Mutating a minibinder against an Ilyobacter thioesterase superfamily protein

The binder covers an exposed β-strand edge on its target, a thioesterase superfamily protein from Ilyobacter, along with a neighbouring helix and nearby loops. All structures and effects on binding here are computed rather than measured, and may be mistaken.

Target sequence: MFISKYQVRISDINYGGHMGNERALVAFQQARIEWLKTIGLSEISIGEDKGLIQRRANVEYLREISLGDILNIKIYPVEIRGSYFVLSHEVTNQEGVKVLTGNVTLGSFDYSDKKLAKIPNTLKKILEKEKSQNDRV

Starting binder, 79 residues: QDDPDDVDIDVIIVRNDDGSYTFFLSFIQRGEEVGELTITVRNAEEARRTLDYSEENADEIASFFPPVGRARPYVYYYN

Modelled complex:
């Protein structure tokens, strides 16, 4: 389980004064980048000359998110397969209120072969450890 | 010569029984689905804002799925 802090800025806000719907994906990506950095990886380098590519996302807005809110983004793996994994996101604001949830499906990708490839073993072991630690609420 | 093909976005909007709205966005390149985004918002006002924003920012939203100027993956999705 990893927790990232994301401050909502003007670039996140639409005309109604609320966070734009795709901006959740930006916040999720920021949290993922920070998590990968703690384990010596990046989105473009996850080992064995592979990178991550996003294939599916779902986002549920539970409450309005406004300029200046501080989002605490909790991420953890919920599904691990041979060539992809799913990260779940639970987002609370500065008052501890859940405001946003979502999942992102990430594939291990060989840019030279232009194909999905097996998740590198180092990352897969980390994902399995994190998932087993979070399978209990 | 190294340009990726344009990405088309198909949008389906569903009003759920509880009054929430779900947007199903499919990103299509060369006739193949390369990504999916589902967005659920609480009510009709939020749905209208979501539609307006998505229309105004379609290219930005699409950039999360097929990387412009990158390899073109084939995709496996569980149904």

In the starting model, the binder's third strand pairs with the target strand through backbone hydrogen bonds, from binder V34, E36, T38 and T40 to target R55, A57, V59 and Y61. The binder's helix lies across target N21, E22, L25 and V26. Each candidate is made from the current lead and compared with it, and its mutations carry forward only if it becomes the new lead.

Candidate 1. Checked in silico, E36->L with Y78->Q looks like a wash. Binder L36 keeps the backbone bonds to target R55 and A57 but trades a salt bridge with target R56 for packing. The pose shifts and binder E33 pairs with R56 instead, which may compensate. Binder position 78, in the fourth strand, has no stable target contact either way.

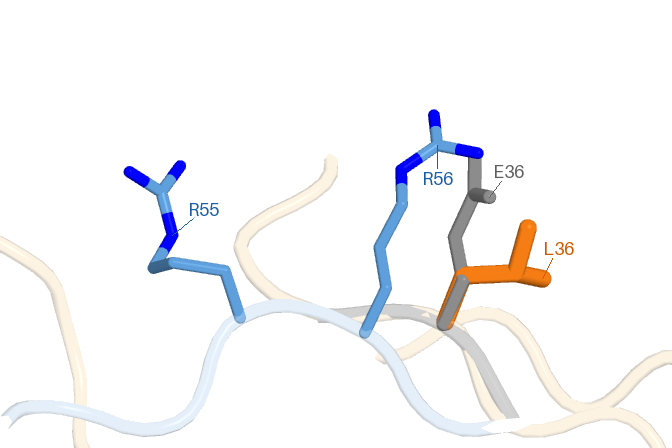
Binder E36->L by target R55 and R56, with the old side chain gray, the new one orange and target residues blue. Here and below, any dashes link polar atoms that lie close in one sampled model; only those that persist from model to model count as bonds in the text.

Candidate 2. The binder is changed by F64->M, with no net effect predicted on binding. At this helix position, methionine covers target E22, L25 and V26 as phenylalanine does, suggesting that the patch does not require a ring. The binder repositions, adding a backbone bond from M64 to target Q54 and a contact from its P73 to target Y111.

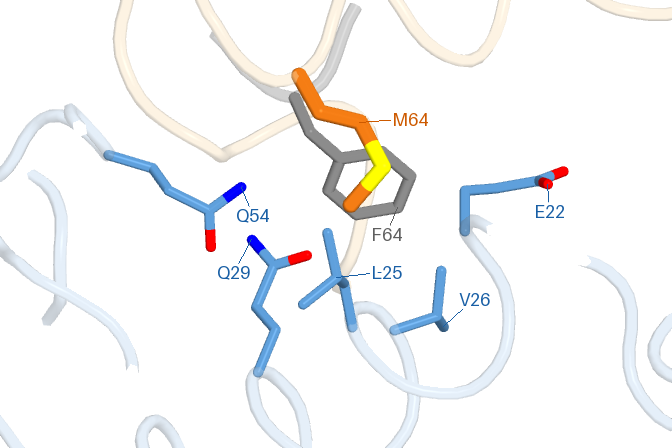
Binder F64->M among target E22, L25, V26, Q29 and Q54.

Candidate 3. There is reason to expect that P73->T makes binding stronger. Neither residue holds a lasting contact with the target, and binder S54 loses its hydrogen bond to target N21, so the contacts do not explain the gain. Threonine may suit the binder's fourth strand better than proline, which lacks a backbone NH. This becomes the current lead.

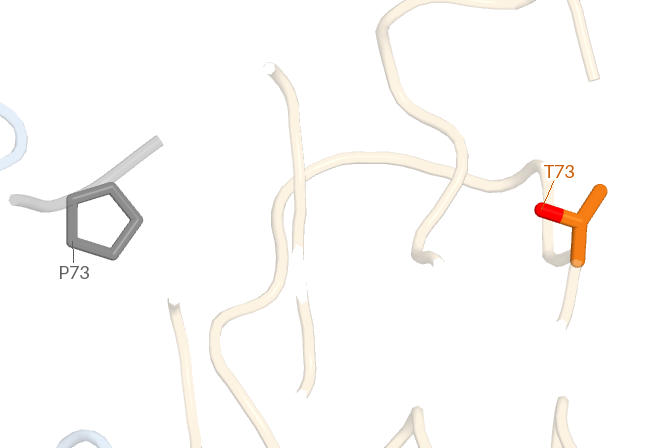
Binder P73->T, with the old binder laid onto the new pose and no target residue near enough to draw.

Candidate 4. Modelled in the complex, T50->N looks like a downgrade. T50, in the binder's helix, only grazes target N21, whereas asparagine rests against it. The closer contact brings no evident benefit, perhaps because it crowds a polar amide without giving it a hydrogen bond to the target.

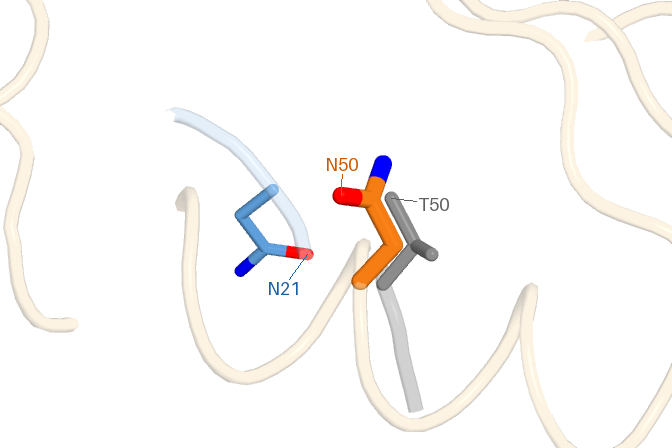
Binder T50->N next to target N21.

Candidate 5. The binder receives E36->A, L37->V and E60->Y, and predicted binding is severely impaired. Binder A36 loses the salt bridge to target R56, which binder E33 again takes up. V37 still meets target L25 and A57, but binder I39 leaves target N21. In the helix, Y60 lies on target E22 and V26 in place of a salt bridge to target R23. Candidate 1 tolerates losing E36, so the other two mutations are likelier causes, though neither is isolated.

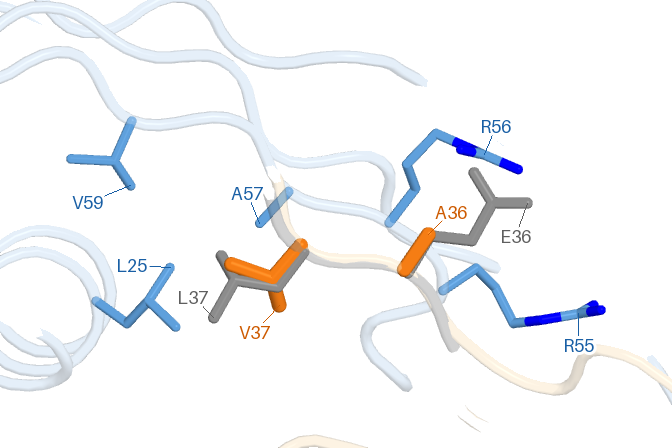
Binder E36->A and L37->V with target L25, R55, R56, A57 and V59.

Candidate 6. L37->I can be expected to weaken binding. From the binder's pairing strand, leucine reaches both target L25 and A57, while isoleucine reaches only L25. New contacts form elsewhere, but binder Y53 loses its hydrogen bond to target E22, F64 its packing on that residue, and F65 its contact with target R56. Branching next to the backbone seems to fit this space poorly.

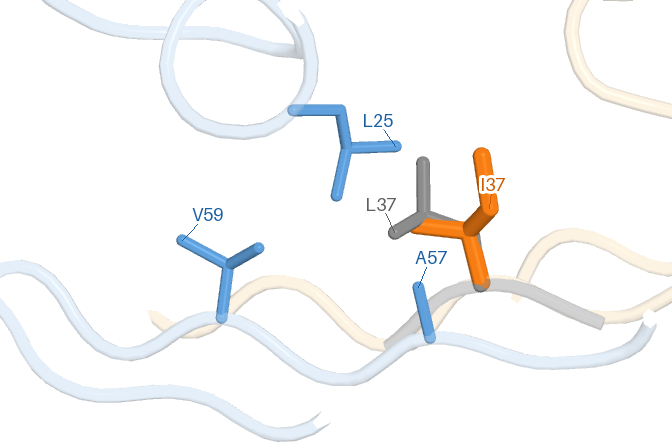
Binder L37->I near target L25, A57 and V59.

Candidate 7. In silico, the combination of V41->A, R49->K and Y53->F looks like a major downgrade. In the lead, binder strand residue V41 brushes target Y61, while in the helix R49 touches target G16 and Y53 lies on target N21 and E22, hydrogen bonding to the latter. The mutant cannot be placed reliably on the target, so its contacts are unknown and no single cause emerges.

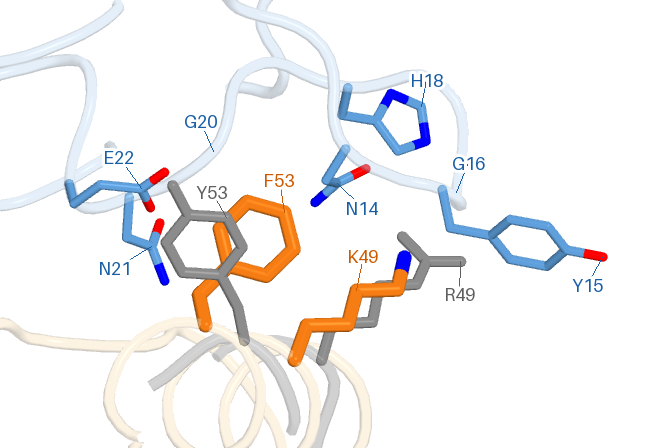
Binder Y53->F and R49->K with target N14, Y15, G16, H18, G20, N21 and E22.

Candidate 8. The binder is changed by E46->D and V68->G, and the prediction is enhanced binding. E46, in the binder's helix, sits near the negative charge of target E64, and the shorter aspartate stays clear, plausibly easing repulsion. Loop position 68 has no stable target contact before or after. Binder T50 gains a hydrogen bond to target N21, and binder F64 a backbone bond to target Q54. Neither mutation is tested alone, and both enter the current lead.

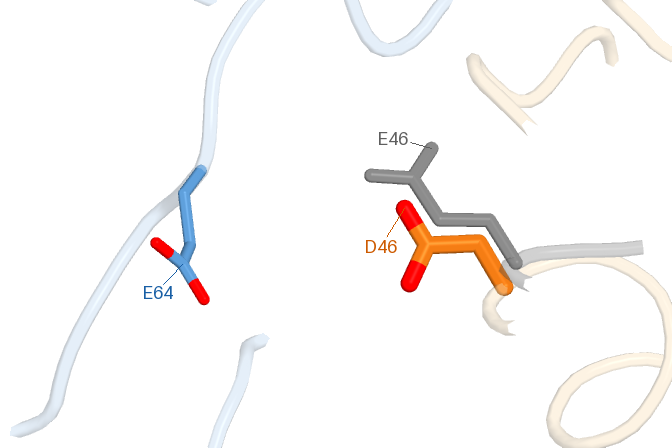
Binder E46->D and target E64.

Candidate 9. There is reason to expect that F65->Y makes binding much weaker. The binder's loop phenylalanine lies along target Q54, R55 and R56, and tyrosine keeps only the first two. Among other changes, the backbone bond from binder V34 to target R55 disappears. The added hydroxyl may be hard to accommodate, loosening this end of the strand pairing.

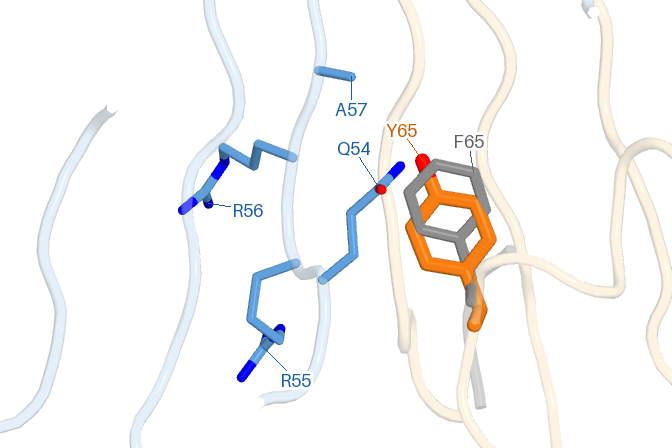
Binder F65->Y beside target Q54, R55, R56 and A57.

Candidate 10. Checked computationally, L37->R with R42->Q looks like a steep downgrade. In the lead, binder L37 sits against target L25 and A57, and loop residue R42 against target L62, R63 and E64. No dependable pose emerges for the mutant. Putting a charge into leucine's hydrophobic site is a plausible cause, though the loss of R42 may contribute.

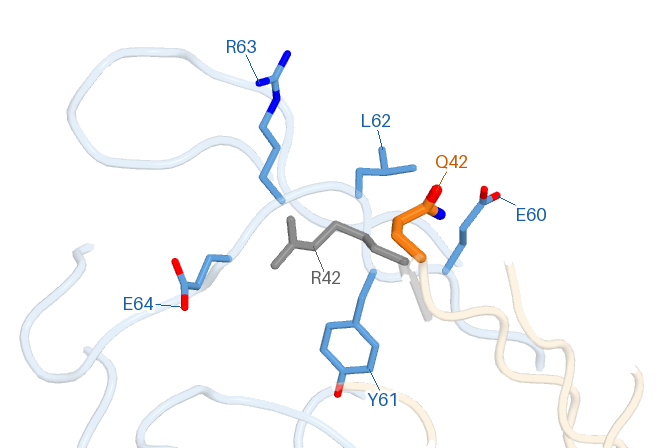
Binder R42->Q, laid onto the earlier design's pose, with target E60 through E64.

Candidate 11. The binder takes Y53->S, G68->V and G69->A, and modelled binding is impaired. Serine keeps a hydrogen bond to target E22 but lacks the ring's packing on target N21 and E22. Binder N57 gains contact with E22, while binder F64 loses its hold on target E22 and Q54. The two loop positions make no lasting target contact, although replacing glycines could strain the loop.

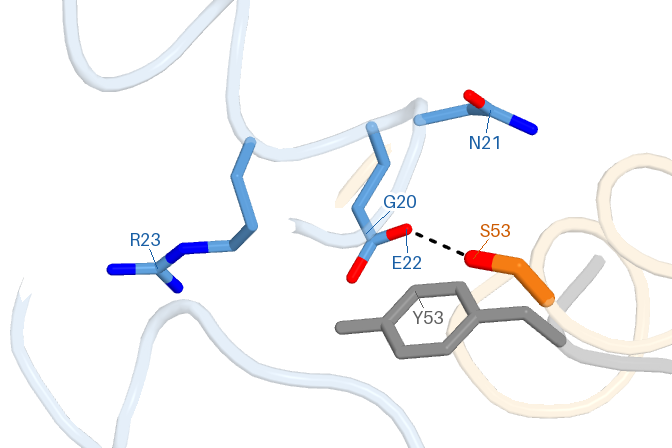
Binder Y53->S near target G20, N21, E22 and R23.

Candidate 12. Together, L37->N, R42->Y and Y53->W are expected to make binding far weaker. They replace the binder side chains that meet target L25 and A57, the target loop from L62 to E64, and target N21 and E22, respectively. The resulting pose is too uncertain to read. As in candidate 10, a polar residue at binder position 37 is a suspect but is not isolated.

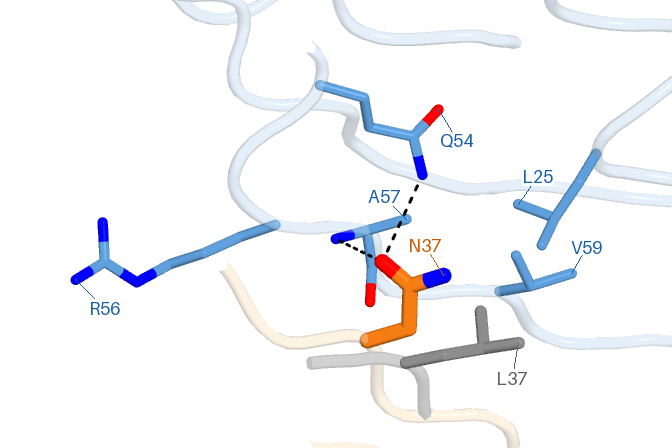
Binder L37->N with target L25, Q54, R56, A57 and V59.

Candidate 13. In the model, T40->N with Y53->R looks like a downgrade. Binder N40 preserves the backbone bonds to target V59 and Y61 and the contact with target E60. Binder R53 leaves target N21 for N14 and forms a salt bridge with target E22, while binder R49 parts from target G16 and F64 loses its bond to target Q54. These losses, or asparagine's lower strand preference, may outweigh the new charge pair.

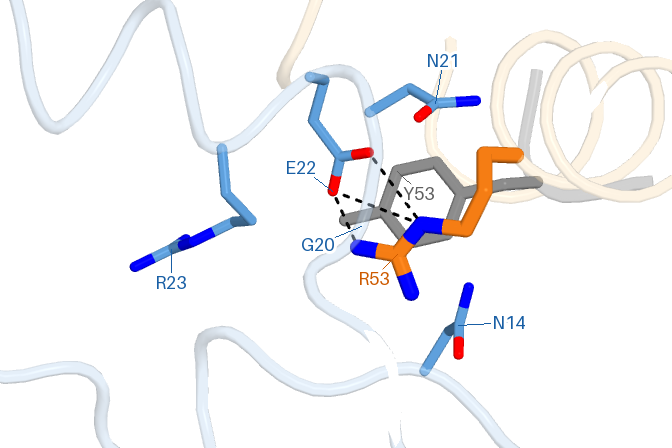
Binder Y53->R with target N14, G20, N21, E22 and R23.

Candidate 14. The binder's helix is changed by Y53->L, E56->K and E60->F, and what follows is a predicted impairment. L53 gives up the contacts with target N21 and E22, and K56 loses a faint touch on target Y15. F60 covers target E22 and V26 but cannot pair with target R23. Binder F64 comes away from E22, so the new ring may be competing with it for space.

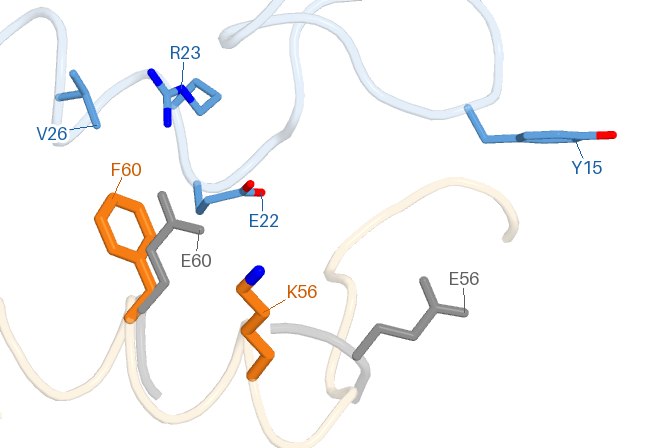
Binder E60->F and E56->K with target Y15, E22, R23 and V26.

Candidate 15. There is reason to expect much weaker binding from E36->K with T38->S. Both strand positions keep their backbone bonds, and S38 still touches target N58, but binder V34 loses its bond to target R55. Lysine turns the salt bridge with target R56 into a meeting of positive charges. Since leucine is tolerated here, repulsion is a reasonable explanation, though serine may also weaken the strand.

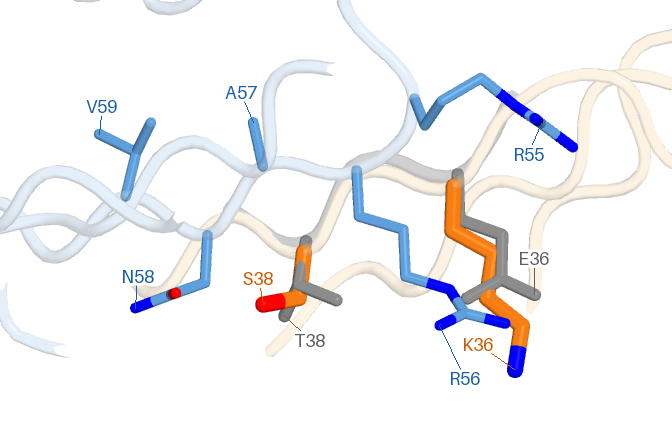
Binder E36->K and T38->S along target R55 through V59.

Candidate 16. Checked in silico, R49->E looks like a wash. The binder's helix exchanges arginine's contact with target G16 for glutamate's hydrogen bonds to target N14 and H18, and binder R42 gains a salt bridge with target E64. These polar contacts may do little more than repay the cost of displacing water.

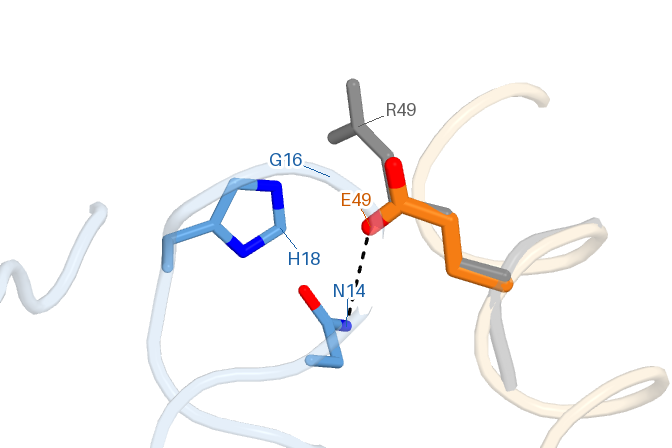
Binder R49->E near target N14, G16 and H18.

Candidate 17. The binder's helix is changed by Y53->D, E60->R and F64->H, and predicted binding is greatly enhanced. D53 keeps contact with target N21 but releases target E22. Binder position 60 switches from a like charge beside E22 to a salt bridge with it, while giving up its bridge to target R23, now a like charge. H64 retains the contacts with target E22, L25, V26 and Q54. Pairing with E22 may matter more than pairing with R23, but the mutations are not separated. All three enter the current lead.

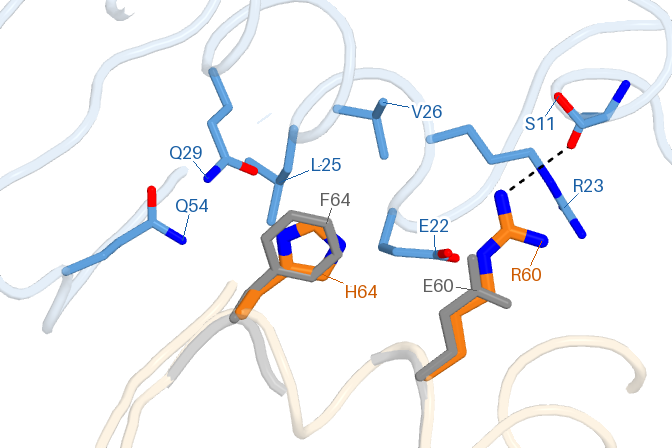
Binder F64->H and E60->R with target S11, E22, R23, L25, V26, Q29 and Q54.

Candidate 18. R49->E with Y77->F is expected to make binding neither stronger nor weaker. Binder R49 rests on target G16, whereas glutamate now only skims target N14, G16 and H18. Binder position 77, in the fourth strand, has no stable target contact either way, and binder S54 regains its bond to target N21. Charge at position 49 again seems to matter little.

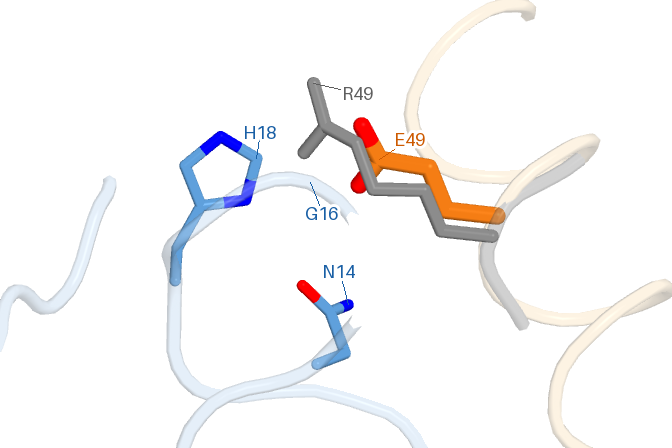
Binder R49->E alongside target N14, G16 and H18.

Candidate 19. Modelled on its own, S54->L looks like a large downgrade. Serine in the binder's helix lightly touches target N21. Leucine makes no lasting target contact, and the backbone bond between binder T50 and N21 is lost. The bulkier side chain may keep the helix from seating closely.

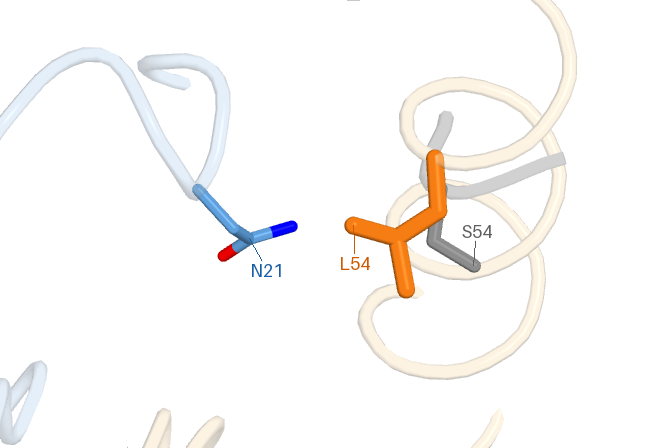
Binder S54->L and target N21.

The best design overall is candidate 17, which is predicted to bind far better than the start. It carries E46->D, Y53->D, E60->R, F64->H, V68->G and P73->T, and its interface is modelled with confidence.

Final binder: QDDPDDVDIDVIIVRNDDGSYTFFLSFIQRGEEVGELTITVRNAEDARRTLDDSEENADRIASHFPPGGRARTYVYYYN

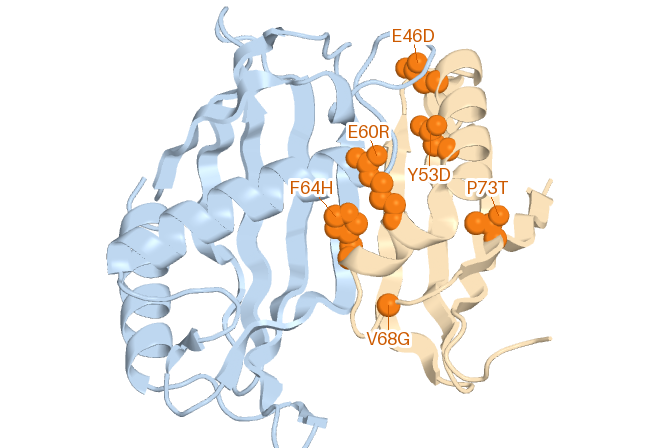
The final complex, with the target pale blue, the binder pale orange and side chains that differ from the start as orange spheres.

The predictions favor a binder that extends the target's sheet, with the backbone at binder positions 34, 36, 38 and 40 bonded along target R55 to Y61. They favor leucine at binder 37 against target L25 and A57, and phenylalanine at 65 against target Q54 to R56. Binder I39 and R42 complete this side, though neither is varied alone. Position 36 accepts glutamate or leucine beside target R56.

On the binder's helix, the favored combination is arginine at 60 to pair with target E22, aspartate at 53 beside target N21, and histidine at 64 over target L25 and V26, a patch that phenylalanine and methionine also cover. Small polar T50 and S54 suit the approach to target N21, and position 49 accepts either charge. The predictions also favor threonine over proline at 73, and aspartate at 46, clear of target E64, together with glycine at 68.

Single mutations argue against isoleucine at binder 37, asparagine at 50, leucine at 54 and tyrosine at 65. With less certainty, because the evidence comes from combined mutations, the predictions also disfavor a polar or charged residue at 37, a positive charge at 36 and an aromatic ring at 60.